# Shaping a nanobody interface against an RKD1-like protein

The target is Protein RKD1-like from Pentapetalae, possibly a single domain of it: MGYINCGMQRERTRNLTLKEIENYFHLPIEKAAKKMEFSATVVKKICRKYGLSRWPHRKIQSMEKKISNWVESLSSNDPKERARAKKEIENLQREIAKFGEGSSKLGDD

The starting binder is a nanobody of 115 residues: QVQLQESGGGLVQAGGSLRLSCAASGSDFSINPVTWYRQAPGKQREWVATMTRFGRISYASSVEGRFTLSRDNAKNTVYLQMNSLKPEDTAVYYCNLLQGLNEYWGQGTQVTVSS

The two are predicted to dock like this:
Amino acid sequence: MGYINCGMQRERTRNLTLKEIENYFHLPIEKAAKKMEFSATVVKKICRKYGLSRWPHRKIQSMEKKISNWVESLSSNDPKERARAKKEIENLQREIAKFGEGSSKLGDD
Amino acid sequence: QVQLQESGGGLVQAGGSLRLSCAASGSDFSINPVTWYRQAPGKQREWVATMTRFGRISYASSVEGRFTLSRDNAKNTVYLQMNSLKPEDTAVYYCNLLQGLNEYWGQGTQVTVSS
Repeated sequence: MGYINCGMQRERTRNLTLKEIENYFHLPIEKAAKKMEFSATVVKKICRKYGLSRWPHRKIQSMEKKISNWVESLSSNDPKERARAKKEIENLQREIAKFGEGSSKLGDD
Repeated sequence: QVQLQESGGGLVQAGGSLRLSCAASGSDFSINPVTWYRQAPGKQREWVATMTRFGRISYASSVEGRFTLSRDNAKNTVYLQMNSLKPEDTAVYYCNLLQGLNEYWGQGTQVTVSS
């Protein structure tokens, strides 16, 4: 079982993708890398490969806070306030998702 | 089709504890915000607590310090641990999931706190 397990573990490690990394964007990069069991250097290299030059944890945390604030407006009795809150939350969720979407036409290395 | 199922409600004496669960199918709490609301008889629905995709949690001031929201991604389930319950916590508790512009609601679970 050793070689098959070693090959599969190595293959999964080699295949670390931006989509897997994005689950940790809310953390400082050193903590995120530790949780993924990679060095911060490797995580940074992968992020740069997909066009993400800055680790986005502060932006992610700021947008998450804004989402939390808008959620309180979902209990409003005013249908227009509820609709606005939903739209604002959706817009923030889309902006967060963009950090995990690499360029499909990323041309470098 | 998104479906939410709340459970864990019941009758408890003041000072007691309950743990509510909300299990989802057809959508994923690990990528969508989940919110607990409550509605007491004759009152408007009240926001209680929210967990965002990355686990930021906020609580209404009336429950902060007494209620704890948590998530088990493997079971696609959110929990609301309610401690130090008061009669004013008596309500039907609803789980809400926001996916895009669509809200999904469970059927609610009754919590009754006797004095």

Numbering runs sequentially along each chain, not by an antibody scheme. The site is mostly helical. The nanobody's CDR2 lies against target Glu22, His26, Ile60, Glu64 and Ile67, while CDR1 reaches target Gln93 and CDR3 meets target Lys86, Ile89 and Glu90. All structures and binding effects here are computed predictions, not measurements.

## Candidate 1: Thr35Leu and Arg53Lys

Per the model, Thr35Leu with Arg53Lys probably leaves affinity about unchanged. In CDR1, Leu35 rests against target Val71, which threonine only grazes. In CDR2, Lys53 keeps a positive charge but loses arginine's salt bridge to target Glu22. The effects may cancel, or both may be small. The starting design remains the current lead.

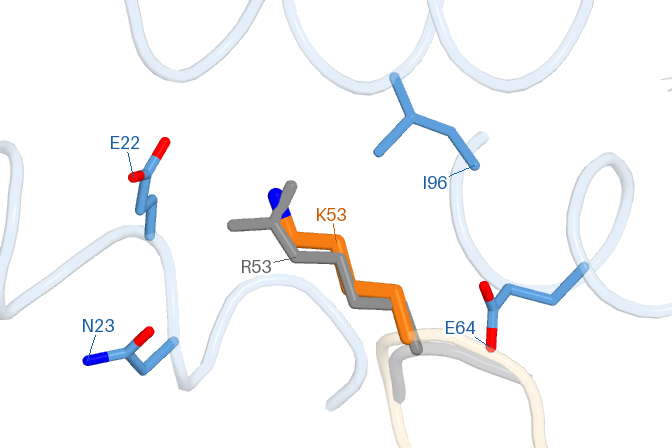
Arg53Lys near target Glu22 and Glu64, with the old side chain gray, the new one orange and target residues blue. Here and below, any dashes link polar atoms that lie close in one sampled model; the discussion ignores those that don't recur across predictions.

## Candidate 2: Arg53Tyr

Predicted binding by the Arg53Tyr variant trails far behind the current lead. The salt-bridging arginine becomes a neutral ring, and the nanobody can no longer be placed reliably. Since the lysine variant holds up, a flexible, positive side chain may suit this acidic neighborhood.

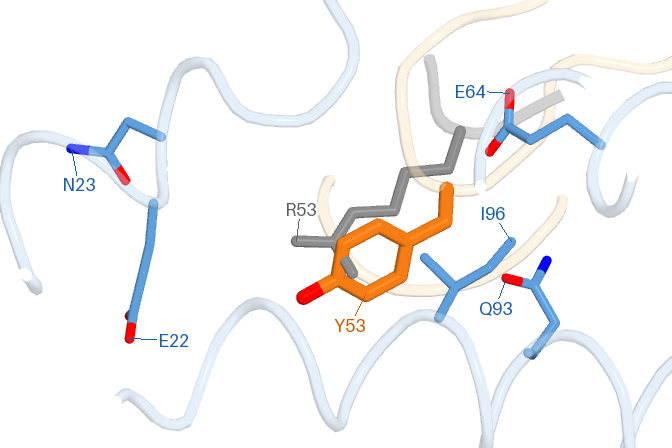
Arg53Tyr with target Glu22, Asn23 and Glu64.

## Candidate 3: Pro33Tyr and Ser58Phe

When Pro33Tyr and Ser58Phe are introduced, the modelled complex is weaker. Tyr33 in CDR1 keeps proline's contact with target Gln93 and adds Ile67, while Phe58 in CDR2 leans on target Ser68. However, the nanobody's Thr52 loses target Ile67, and its Phe54 loses both packing and a backbone hydrogen bond with target Glu64. The added bulk may displace CDR2.

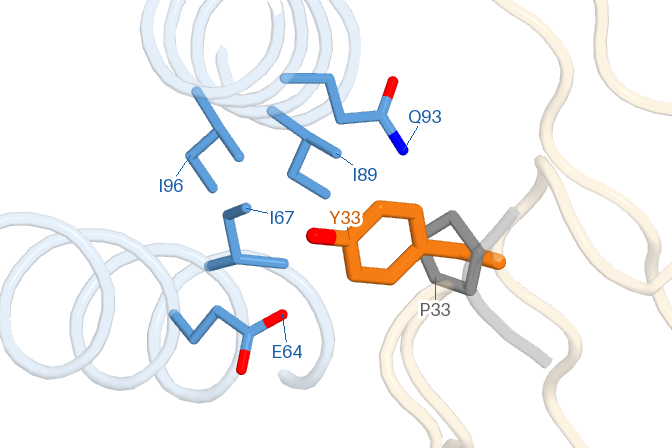
Pro33Tyr with target Glu64, Ile67 and Gln93.

## Candidate 4: Thr52Tyr and Leu101Phe

The model suggests that Thr52Tyr with Leu101Phe lowers affinity. Tyr52 still touches target Glu64 and Ile67 but lacks threonine's hydrogen bond to Glu64. In CDR3, Phe101 trades target Lys86 for Lys87. The nanobody's Arg53 also loses its salt bridge, and new contacts elsewhere apparently do not compensate.

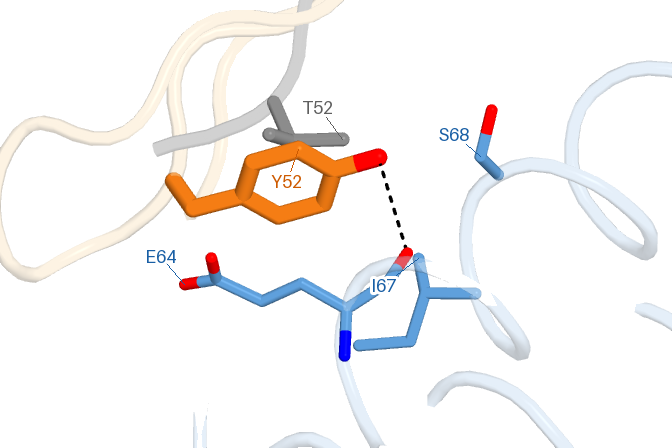
Thr52Tyr with target Glu64, Ile67 and Ser68.

## Candidate 5: Gly55Arg

Predicted binding by the Gly55Arg variant surpasses that of the current lead. Like glycine, this CDR2 arginine only brushes target Glu64, although the nanobody's Leu98 gains contact with target Lys86. These contacts do not clearly explain the result. The variant becomes the current lead.

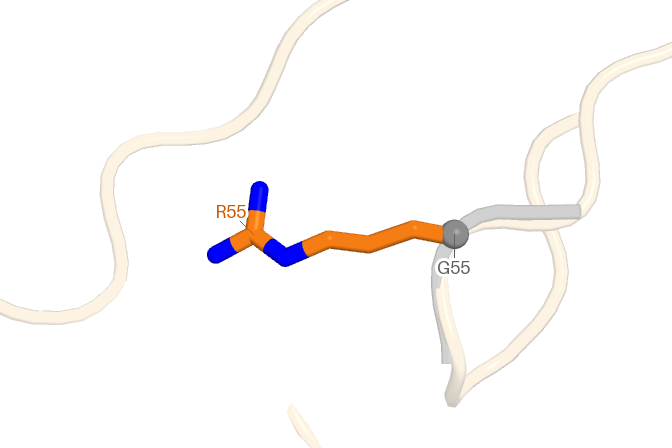
Gly55Arg, with no target residue close enough to be drawn.

## Candidate 6: Thr52Ser and Arg56Lys

With Thr52Ser and Arg56Lys, the predicted complex is much weaker, and no dependable binding geometry emerges. Both CDR2 changes look conservative. Yet serine lacks the methyl group that may help threonine sit against target Ile67, and lysine lacks the flat tip of the arginine lying along target Glu64 and Lys65. Either could be responsible.

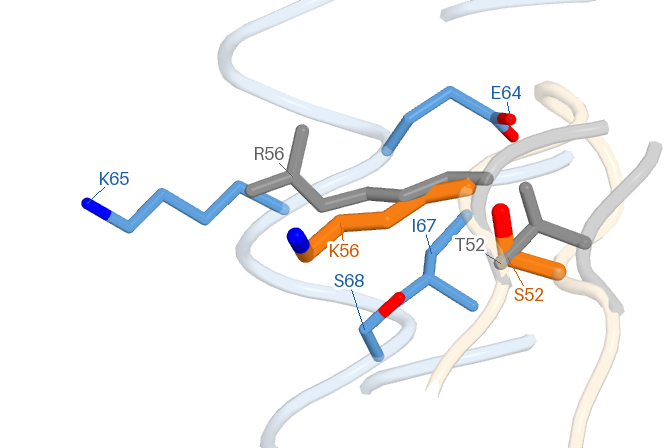
Arg56Lys and Thr52Ser laid onto the earlier design's pose, beside target Glu64, Lys65, Ile67 and Ser68.

## Candidate 7: Asp28Ile and Phe54Tyr

Per the model, Asp28Ile with Phe54Tyr probably lowers affinity sharply. Position 28 in CDR1 makes no steady target contact either way. Tyr54 retains phenylalanine's contacts, adds target Phe25 and hydrogen-bonds to the backbone of target Glu22, while the nanobody's Leu101 loses target Lys86. The contacts do not account for so large a drop.

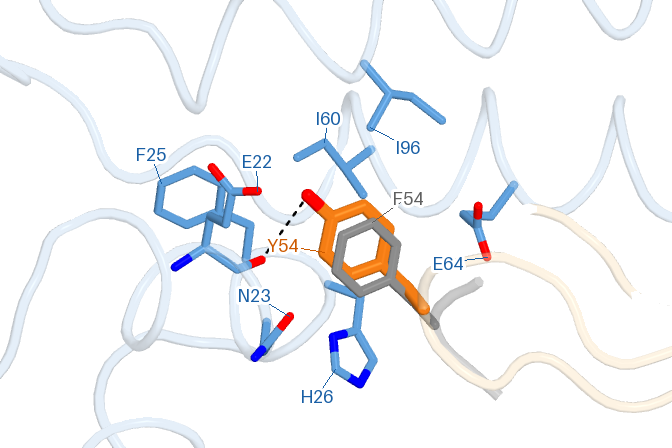
Phe54Tyr among target Glu22, Phe25, His26, Ile60, Glu64 and Ile96.

## Candidate 8: Thr52Ser and Gly100Asp

Computed binding by the Thr52Ser, Gly100Asp variant falls far below the current lead's, with no trustworthy placement on the target. Gly100 in CDR3 skims target Lys86 and Glu90, and the latter could repel an aspartate. Thr52Ser has now appeared in two such candidates, which casts suspicion on it without isolating it.

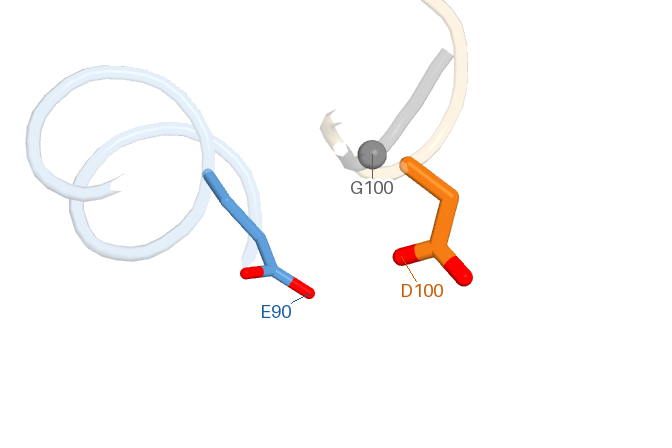
Gly100Asp laid onto the earlier design's pose, beside target Glu90.

## Candidate 9: Pro33Asn and Ser58Thr

When Pro33Asn and Ser58Thr are introduced, the modelled complex is far weaker. Asn33 still meets target Gln93, and Thr58 sits closer to target Ser68. Elsewhere, the nanobody's Gln44 loses a hydrogen bond to target Asn77, its Thr52 loses Ile67, and its Leu98 shifts from Lys86 to Gln93. The interface may have slipped, though the cause is unclear.

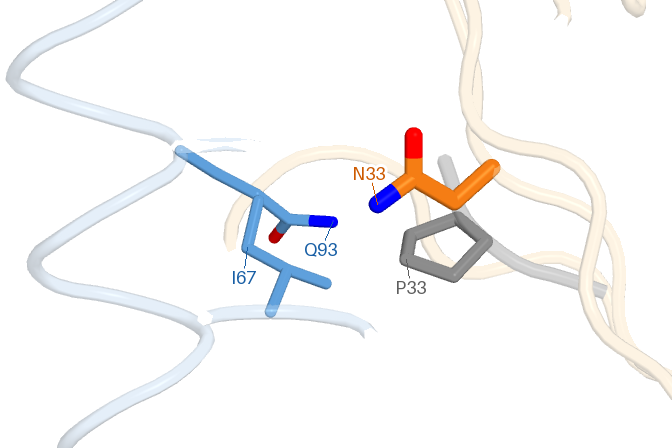
Pro33Asn with target Ile67 and Gln93.

## Candidate 10: Leu101Lys

Leu101Lys probably lowers affinity, according to the model. Leucine lies against target Lys86, Lys87 and Glu90, whereas lysine keeps only Glu90. The nanobody's Leu98 also loses Lys86. The hydrocarbon stems of the target's lysines can accommodate a nonpolar neighbor, but their charged tips plausibly repel another lysine.

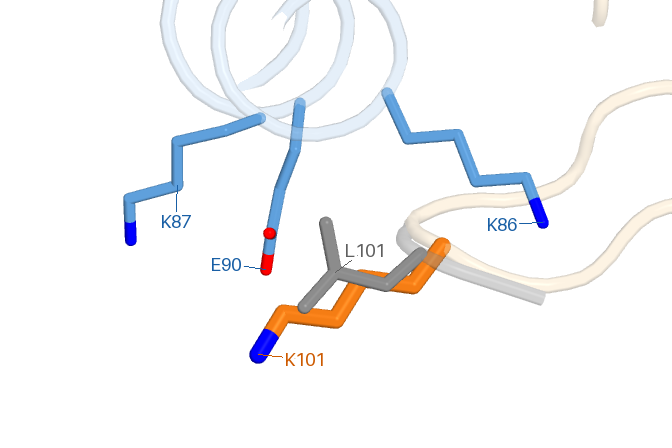
Leu101Lys with target Lys86, Lys87 and Glu90.

## Candidate 11: Pro33Ile and Arg56Tyr

Predicted binding by the Pro33Ile, Arg56Tyr variant exceeds that of the current lead. Ile33 exchanges target Gln93 for the hydrophobic Ile67. Tyr56 keeps target Glu64 and Lys65, adds Ser68 and removes a positive charge beside Lys65. The nanobody's Arg53 gains a backbone hydrogen bond to target Glu64, while some contacts elsewhere lapse. Better packing along this helix may explain the gain, and both mutations join the current lead.

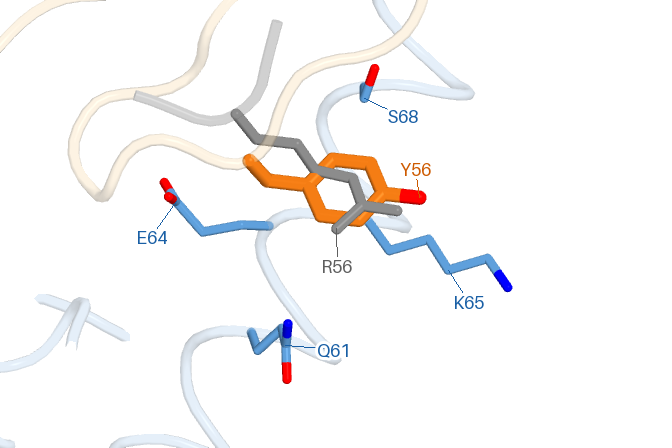
Arg56Tyr with target Gln61, Glu64, Lys65 and Ser68.

## Candidate 12: Thr52Tyr

With Thr52Tyr alone, the predicted complex is weaker. The ring extends to target Ser68 and Val71, but the side-chain hydrogen bond to target Glu64 disappears, as in candidate 4. The nanobody's Ile33 also loses target Ile67. Broader contact seems a poor substitute for threonine's compact fit and well-placed hydroxyl.

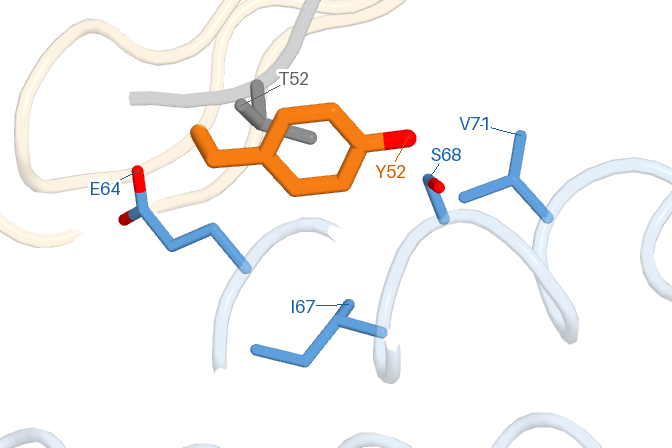
Thr52Tyr with target Glu64, Ile67, Ser68 and Val71.

## Candidate 13: Thr35Ser

Per the model, Thr35Ser probably makes little difference to affinity. Threonine now rests against target Val71, and the smaller serine scarcely reaches it. This contact appears to contribute little, and the current lead keeps Thr35.

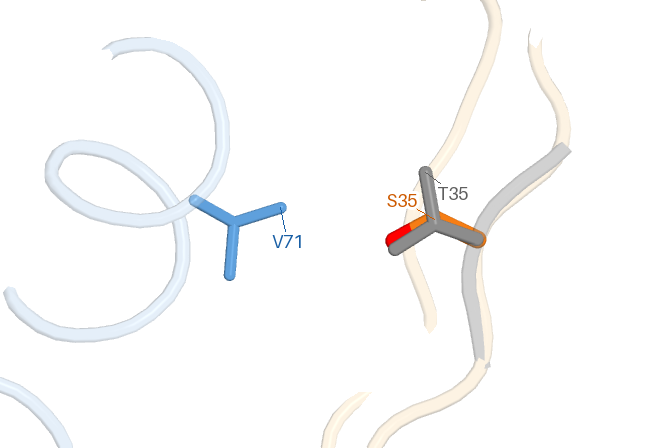
Thr35Ser beside target Val71.

## Candidate 14: Tyr56Arg and Leu98Val

Modelled binding by the Tyr56Arg, Leu98Val variant lags far behind the current lead. Restoring Arg56 gives up target Ser68, and the nanobody's Arg53 loses its backbone bond to target Glu64. In CDR3, the shorter Val98 no longer reaches target Ile89. Packing thins in both loops, so neither mutation can be blamed alone.

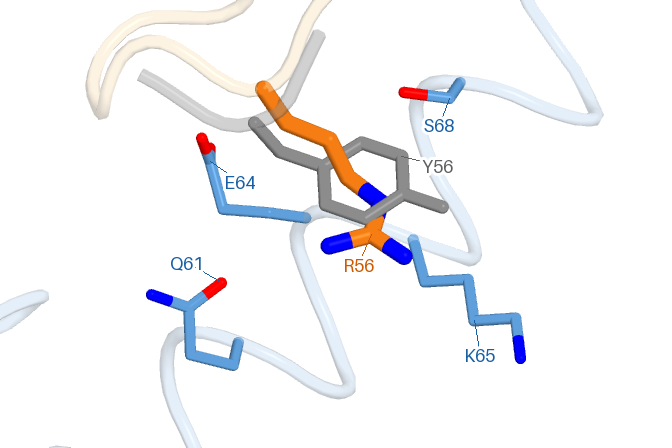
Tyr56Arg with target Gln61, Glu64, Lys65 and Ser68.

## Candidate 15: Thr35Val and Phe54Tyr

When Thr35Val and Phe54Tyr are introduced, the predicted complex is tighter. Val35 offers target Val71 a wholly nonpolar partner. Tyr54 loses target Glu22 but retains Phe25, His26, Ile60, Glu64 and Ile96. The nanobody's Asn32 and the backbone of its Leu98 gain hydrogen bonds to target Gln93, perhaps outweighing lost contacts with target Ser68 and Lys86.

Both mutations enter the current lead. The contrast with candidate 7 suggests that Asp28Ile was harmful there, or that Tyr54 depends on its surroundings.

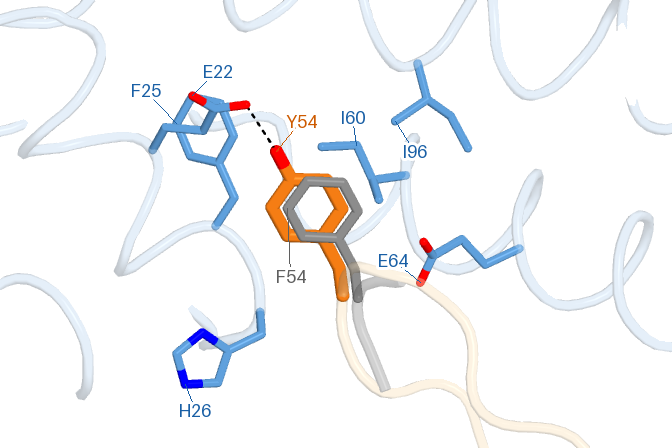
Phe54Tyr among target Glu22, Phe25, His26, Ile60, Glu64 and Ile96.

## Candidate 16: Ile33Gln and Gly100Tyr

The model indicates that Ile33Gln with Gly100Tyr leaves affinity about the same. Gln33 loosens isoleucine's contacts with target Ile67 and Gln93. Tyr100 keeps glycine's backbone bond to target Gln93 and spreads across Glu90, Gln93 and Arg94. A gain in CDR3 may offset a loss in CDR1, and neither mutation is kept.

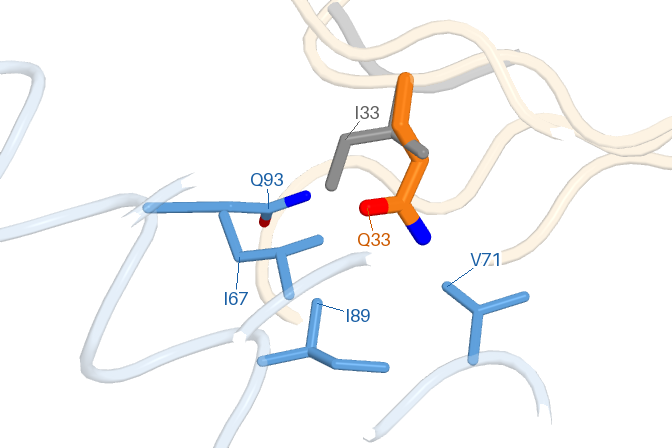
Ile33Gln with target Ile67, Val71, Ile89 and Gln93.

## Candidate 17: Arg55Tyr

Predicted binding by the Arg55Tyr variant resembles that of the current lead. Arginine by now both touches and hydrogen-bonds to target His26, and tyrosine keeps only the packing. Neither the charge nor that bond appears essential. Arg55 stays.

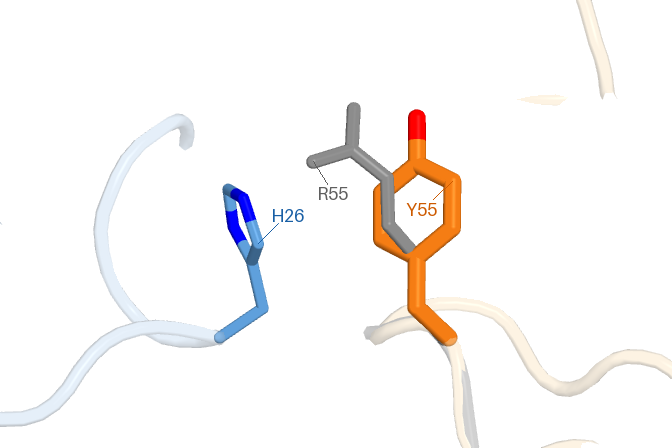
Arg55Tyr beside target His26.

## What the target asks of a binder

The best design is candidate 15, carrying Pro33Ile, Thr35Val, Phe54Tyr, Gly55Arg and Arg56Tyr. Its interface is modelled with confidence, and its predicted binding is far better than the starting design's.

Its sequence is: QVQLQESGGGLVQAGGSLRLSCAASGSDFSINIVVWYRQAPGKQREWVATMTRYRYISYASSVEGRFTLSRDNAKNTVYLQMNSLKPEDTAVYYCNLLQGLNEYWGQGTQVTVSS

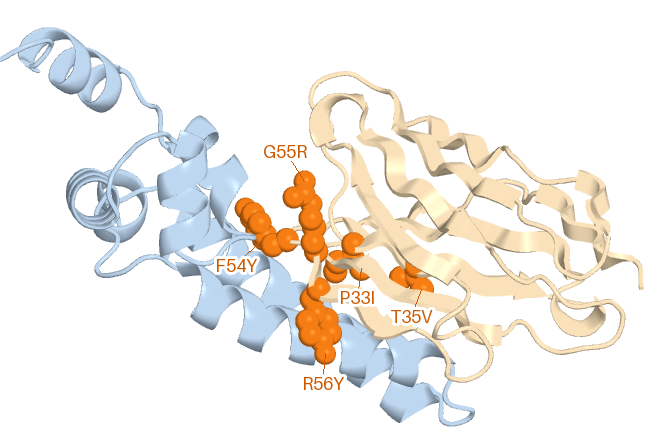
The final complex, with the target pale blue, the binder pale orange and side chains that differ from the start as orange spheres.

The predictions favor a CDR2 built around target Glu64, which hydrogen-bonds to the nanobody's Thr52 side chain and to its backbone at 53 and 54. They favor threonine at 52, a flexible positive residue at 53, and an aromatic ring at 54 among target Phe25, His26, Ile60 and Ile96. Position 55 accepts arginine or tyrosine against target His26, and tyrosine at 56 suits target Glu64, Lys65 and Ser68.

In CDR1, the favored design places isoleucine at 33 against target Ile67 and valine at 35 against target Val71, though 35 is forgiving. Its Asn32 and the CDR3 backbone at 98 and 100 hydrogen-bond to target Gln93. It retains leucines at 98 and 101, and its Glu103 forms a salt bridge with target Lys86.

The predictions most clearly disfavor tyrosine at binder positions 52 or 53 and lysine at 101. Serine at 52, valine at 98, isoleucine at 28 and replacements of Ser58 also warrant caution, although each was tested only alongside another mutation. Overall, added contact is favored most where it preserves the hydrogen bonds around target Glu64.